# Redesigning a minibinder against an anti-sigma factor antagonist

The binder covers a mostly helical surface of an anti-sigma factor antagonist from Actinomycetes, where exposed leucines lie among polar and charged side chains.

Target sequence: MSFDATLDMAGRTATIRLAGSLDTATAPMFREVIEQASTGPLELLVLNMENLSYMSSAGLRCLLFARQKMGEDTRVMVLGANPEVSRTIRLTGFDQSITMSRHVAD

Starting binder, 90 residues: SLESYLRNHLHVALKKLDGVEKENLKKIAKKVIKYFEKNAKTPEEKKVGKEYAKVVKKHVKKFEKADDDDDDEEEFEAFVDDLLEIAKSN

Binder helix 1 runs along target R90 to Q96, while helix 4 reaches target T24, S57, R61 and L91. Each trial alters the best design so far, called the template. All structures and effects on binding are computed, not measured.

## Trial 1

Which way do R7P, N8S, F76E and K88L shift affinity?

Result: Sharply downward, by prediction. The variant cannot be placed reliably. In the template, R7 forms a salt bridge with target D95 and N8 hydrogen-bonds to target Q96. Proline removes that charge and may distort helix 1.

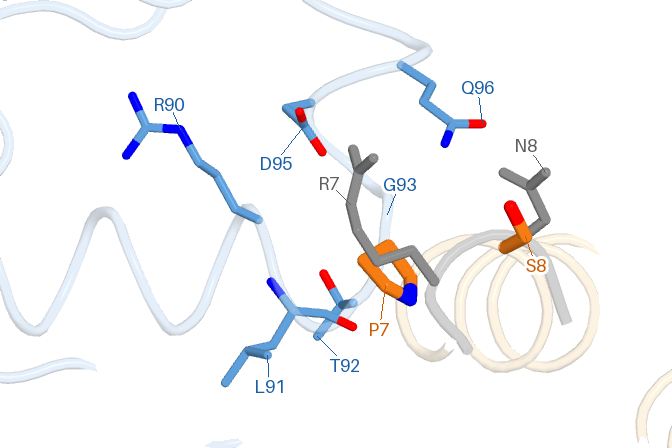
R7P and N8S near target D95 and Q96, with old side chains gray, new ones orange and target residues blue. In every panel, a dashed line is a polar contact in that particular model; the description keeps to bonds found in a majority of the models.

## Trial 2

Are A53V, E77D and V80I a gain or a loss for binding?

Result: A large predicted loss. Template residues E77 and V80 both meet target S57, while A53 makes no lasting target contact. No dependable structure emerges, and the old contacts do not explain why such conservative changes cost so much.

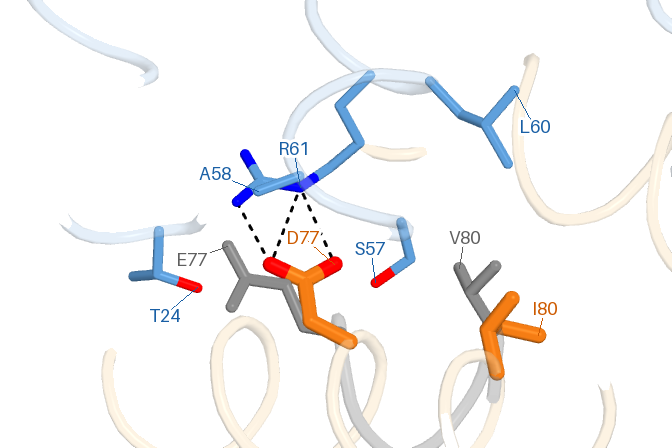
E77D and V80I near target T24, S57 and R61.

## Trial 3

How do R7E, K15E and E77M affect binding?

Result: Unfavourably; modelled binding suffers. Placement is uncertain, but E7 could repel target D95, and methionine cannot reproduce E77's hydrogen bond to target T24.

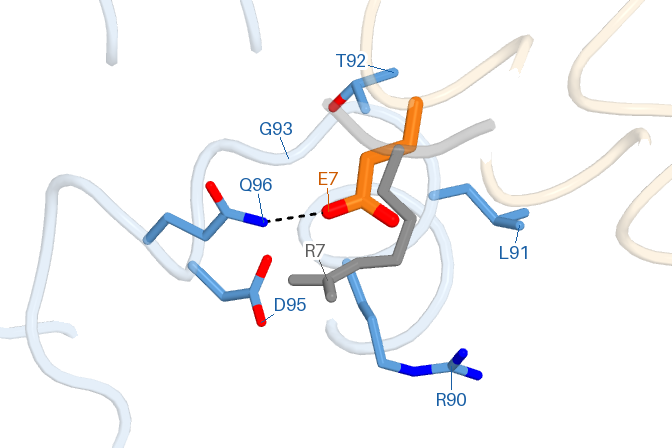
R7E near target R90 and D95.

## Trial 4

Where do L10F, D18S, V80I and D81S put the design relative to the template?

Result: Ahead in predicted binding, making this the new template. F10 covers target L91 as well as T92, and I80 extends from target S57 to L60 and R61. S18, in a loop, trades a salt bridge with target R61 for a hydrogen bond to target Q68, while S81 loses the bond to target S57. Broader hydrophobic packing may outweigh those losses, though no change is isolated.

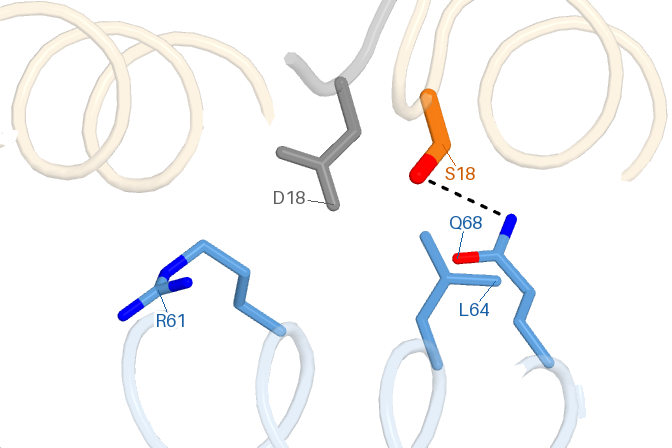
D18S near target R61, L64 and Q68.

## Trial 5

In which direction do N8V, L14Y and E77R move affinity?

Result: Steeply downward, by prediction. The model settles on no clear arrangement. Valine cannot keep N8's hydrogen bond to target Q96, and R77 would bring positive charge near target R61.

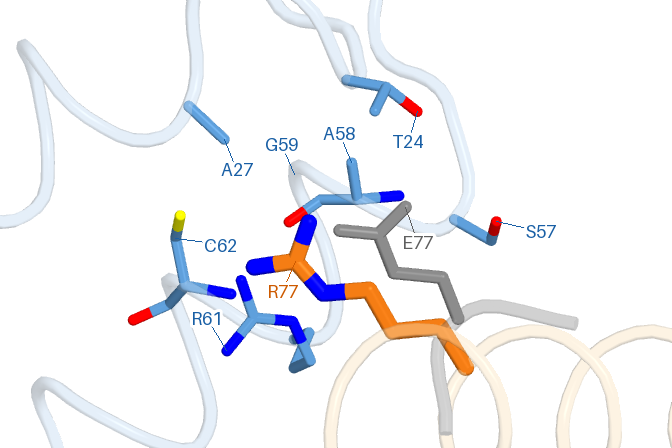
E77R laid onto the template's pose, near target T24, S57 and R61.

## Trial 6

Does binding gain or lose from E73D, E77H, S81K and K88E?

Result: It is predicted to lose heavily. The template's E73 pairs with target R31 and R61. The new contacts are unresolved, but H77 and K81 make the middle of helix 4 less acidic, which may suit this basic patch poorly.

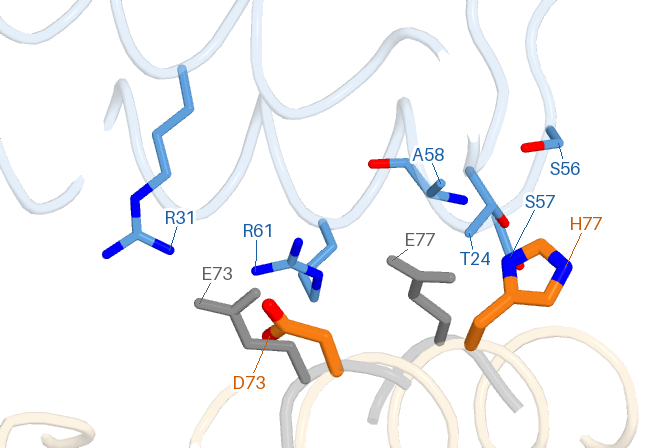
E73D and E77H laid onto the template's pose, near target R31 and R61.

## Trial 7

What effect do F10D, E73F and L84A have?

Result: Very unfavourable for computed binding. No trustworthy complex results. F10 and L84 both rest against target L91, so a charge and a shorter side chain probably uncover it, while F73 cannot form salt bridges.

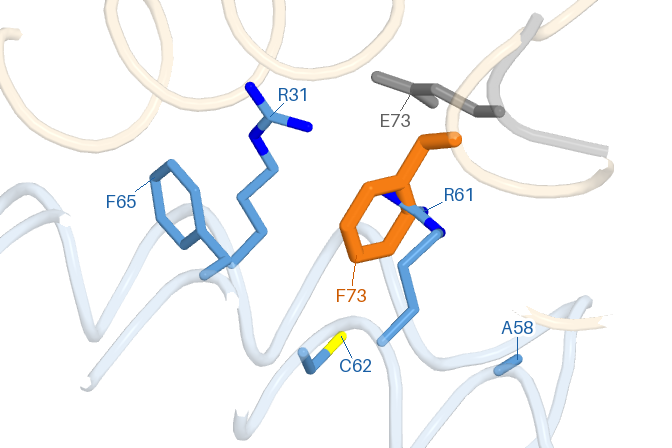
E73F laid onto the template's pose, near target R31 and R61.

## Trial 8

Where does the variant with R7H, E73S and F76M stand?

Result: Far behind the template in predicted binding. Its position is unclear. Losing the salt bridges of both R7 and E73 is a plausible cause, as is removing the F76 ring from target R61 and L64.

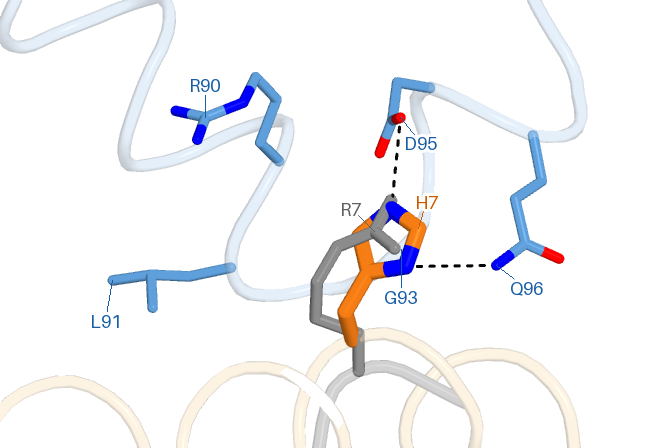
R7H near target R90 and D95.

## Trial 9

Does affinity rise or fall with R7Y, L14T, I80D and K88V?

Result: Predicted affinity falls greatly. Though the geometry is uncertain, D80 would put a charge where isoleucine meets target L60, and Y7 has no charge to offer target D95.

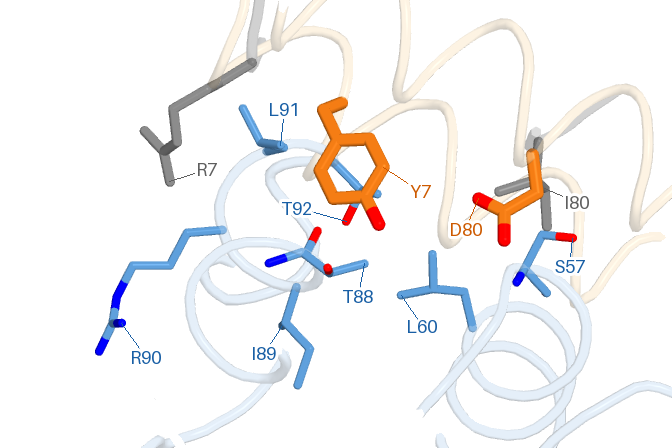
R7Y and I80D laid onto the template's pose, near target L60, R90 and L91.

## Trial 10

Would you call F10H, E73Q and K88Q a gain or a loss?

Result: A large loss in modelled binding. The binder finds no convincing position. Histidine is a more polar partner for target L91, and Q73 keeps glutamate's shape without the charge that attracts target R31 and R61. Either could matter.

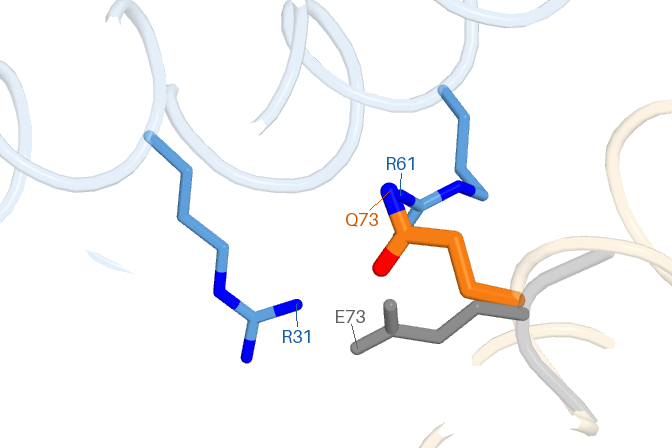
E73Q laid onto the template's pose, near target R31 and R61.

## Trial 11

How would you characterise the effect of H11Y, E77D and S81D?

Result: Favourable; predicted binding improves, and all three changes enter the template. Y11 keeps a hydrogen bond to target S97, leaves target Q96 and lies against target F94. D77 exchanges the bond to target T24 for a salt bridge with target R61, and D81 restores the bond to target S57. E77D and V80I, both now carried forward, were in the losing trial 2, so a group's outcome is no verdict on each member.

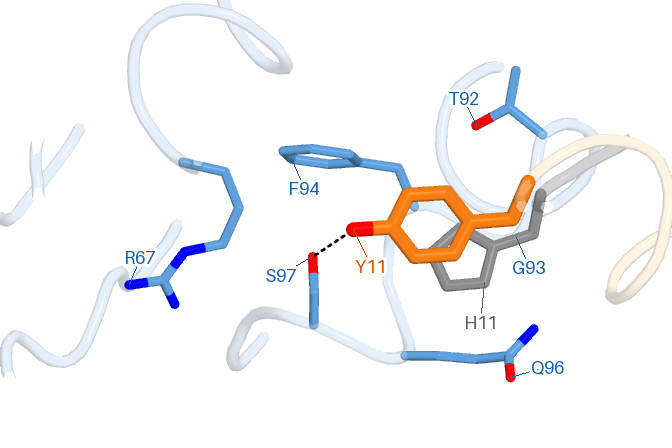
H11Y near target F94, Q96 and S97.

## Trial 12

How does the variant with N8T, D72L and E73D compare with the template?

Result: Ahead in computed binding, so it becomes the template. D73 keeps the salt bridge to target R61, T8 loses the hydrogen bond to target Q96, and position 72 has no stable target contact before or after. These contacts do not explain the gain.

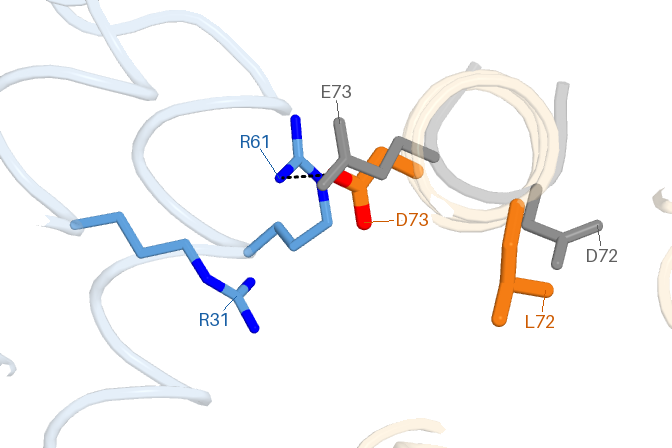
E73D and D72L with target R31 and R61.

## Trial 13

Which way does affinity go with K15I, D81S and K88M?

Result: Downward, by prediction. I15 settles against target L64, S81 still hydrogen-bonds to target S57, and M88 touches target L91 as lysine does. The contacts offer no clear reason for the drop.

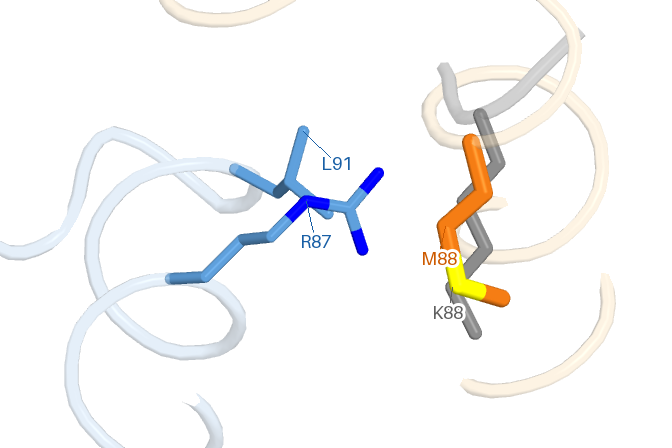
K88M near target R87 and L91.

## Trial 14

Do F10L, K15E, D77N and K88I amount to a gain or a loss?

Result: A large predicted loss of binding. No reliable structure is available, but neutral N77 cannot keep the salt bridge to target R61, and the smaller L10 may cover less of target L91.

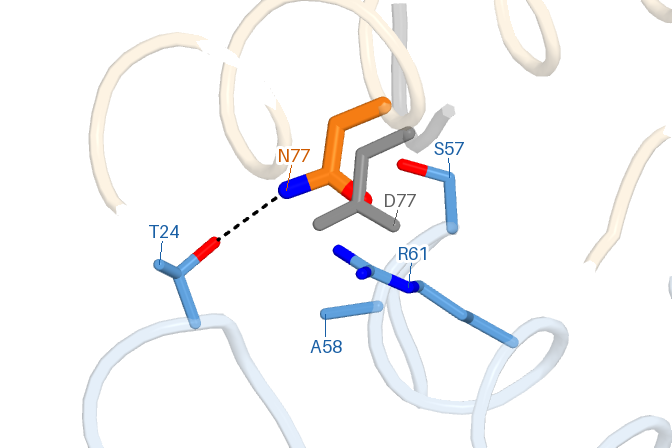
D77N near target S57, A58 and R61.

## Trial 15

What do F10Y, S18V, D77Q and L84S do to binding?

Result: Modelled binding suffers badly. The interface is unresolved. Likely costs include S18's hydrogen bond to target Q68, D77's pairing with target R61, and L84's packing against target T88 and L91.

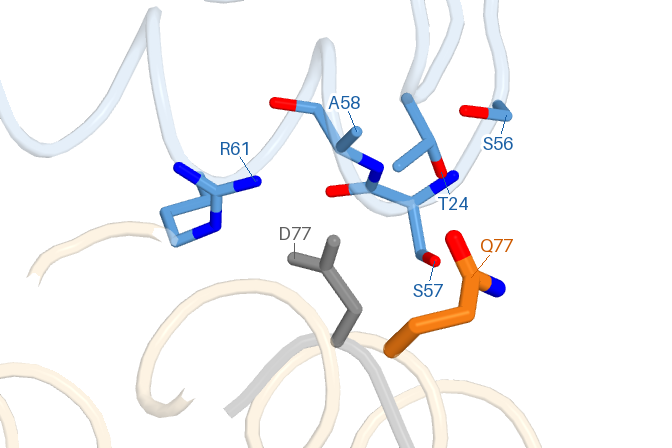
D77Q laid onto the template's pose, near target S57 and R61.

## Trial 16

Do K15I, S18N and F76W place the design ahead of the template or behind it?

Result: Behind in predicted binding. I15 gains packing against target L64 and N18 keeps the bond to target Q68, but W76 loses contact with target L64. The larger ring may fit less well, although K15I, shared with trial 13, could also contribute.

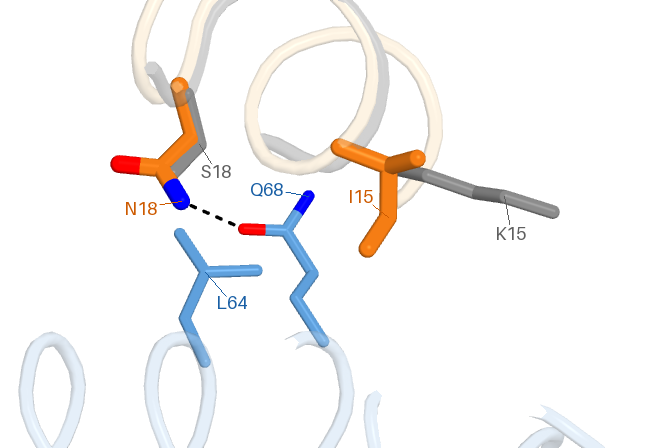
S18N and K15I near target L64 and Q68.

## Trial 17

How does affinity shift with Y11R, K15V, F76L and I80L?

Result: Far downward, by prediction. R11 hydrogen-bonds to target G93 and S97 but leaves target F94. L76 and L80 keep only target R61, while V15 meets target L64. Reduced packing at positions 11, 76 and 80 plausibly explains the drop.

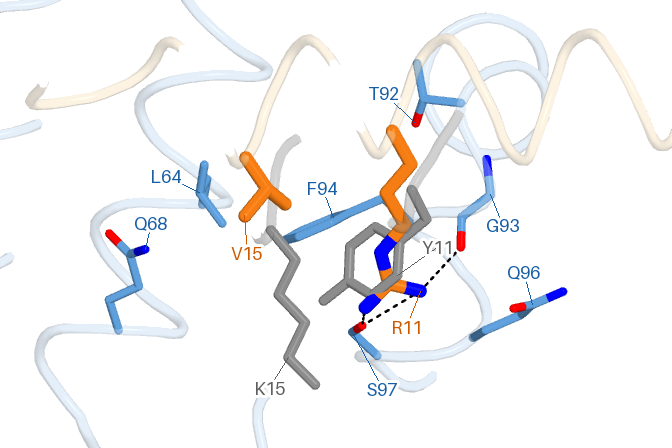
Y11R and K15V near target L64, F94 and S97.

## Trial 18

Is the combination of R7A, H59F and D73Y a gain or a loss?

Result: A large loss in computed binding. A7 touches target T92 but gives up the links to target R90 and D95. Y73 still meets target R61, without a salt bridge, and F59 makes no lasting target contact. The missing charge pairs are a likely cause.

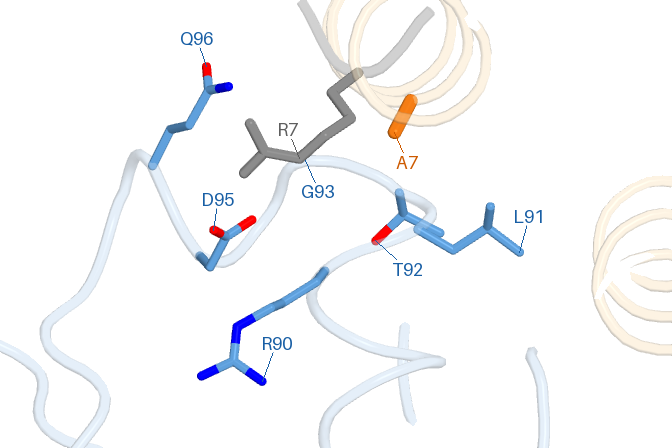
R7A near target R90, T92 and D95.

## What this target wants

The best design comes from trial 12 and is predicted to bind far better than the start. It carries N8T, L10F, H11Y, D18S, D72L, E73D, E77D and V80I, with position 81 back at aspartate.

Final binder: SLESYLRTHFYVALKKLSGVEKENLKKIAKKVIKYFEKNAKTPEEKKVGKEYAKVVKKHVKKFEKADDDDDLDEEFDAFIDDLLEIAKSN

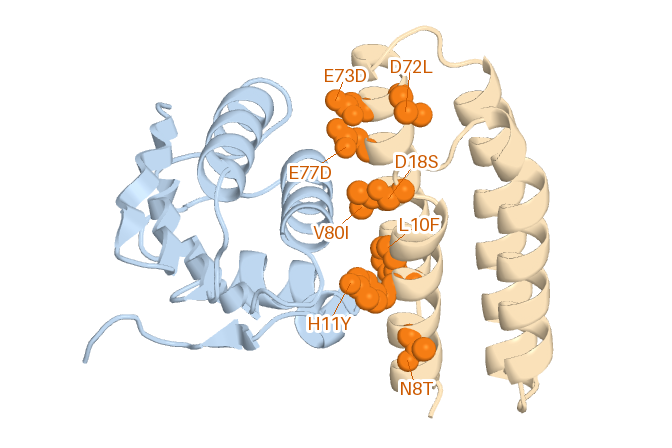
The final complex, with the target pale blue, the binder pale orange and side chains that differ from the start as orange spheres.

Because changes always come in groups, preferences at single positions are inferences. On helix 1, the predictions favour arginine at 7 for target D95 and the R90 backbone, phenylalanine at 10 over target L91 and T92, and tyrosine at 11 against target F94 and S97. In the following loop, a small polar serine at 18 suits target Q68.

On helix 4, they favour acids at 73 and 77 around target R61, with aspartate at 81 bonding to target S57. Hydrophobic packing comes from phenylalanine at 76 on target L64, isoleucine at 80 on target L60, and leucine at 84 on target L91, which binder K88 also touches.

The predictions disfavour designs that replace R7, remove the negative charge at 73 or 77, exchange the ring at 76, or put polar or charged side chains at 10, 80 or 84.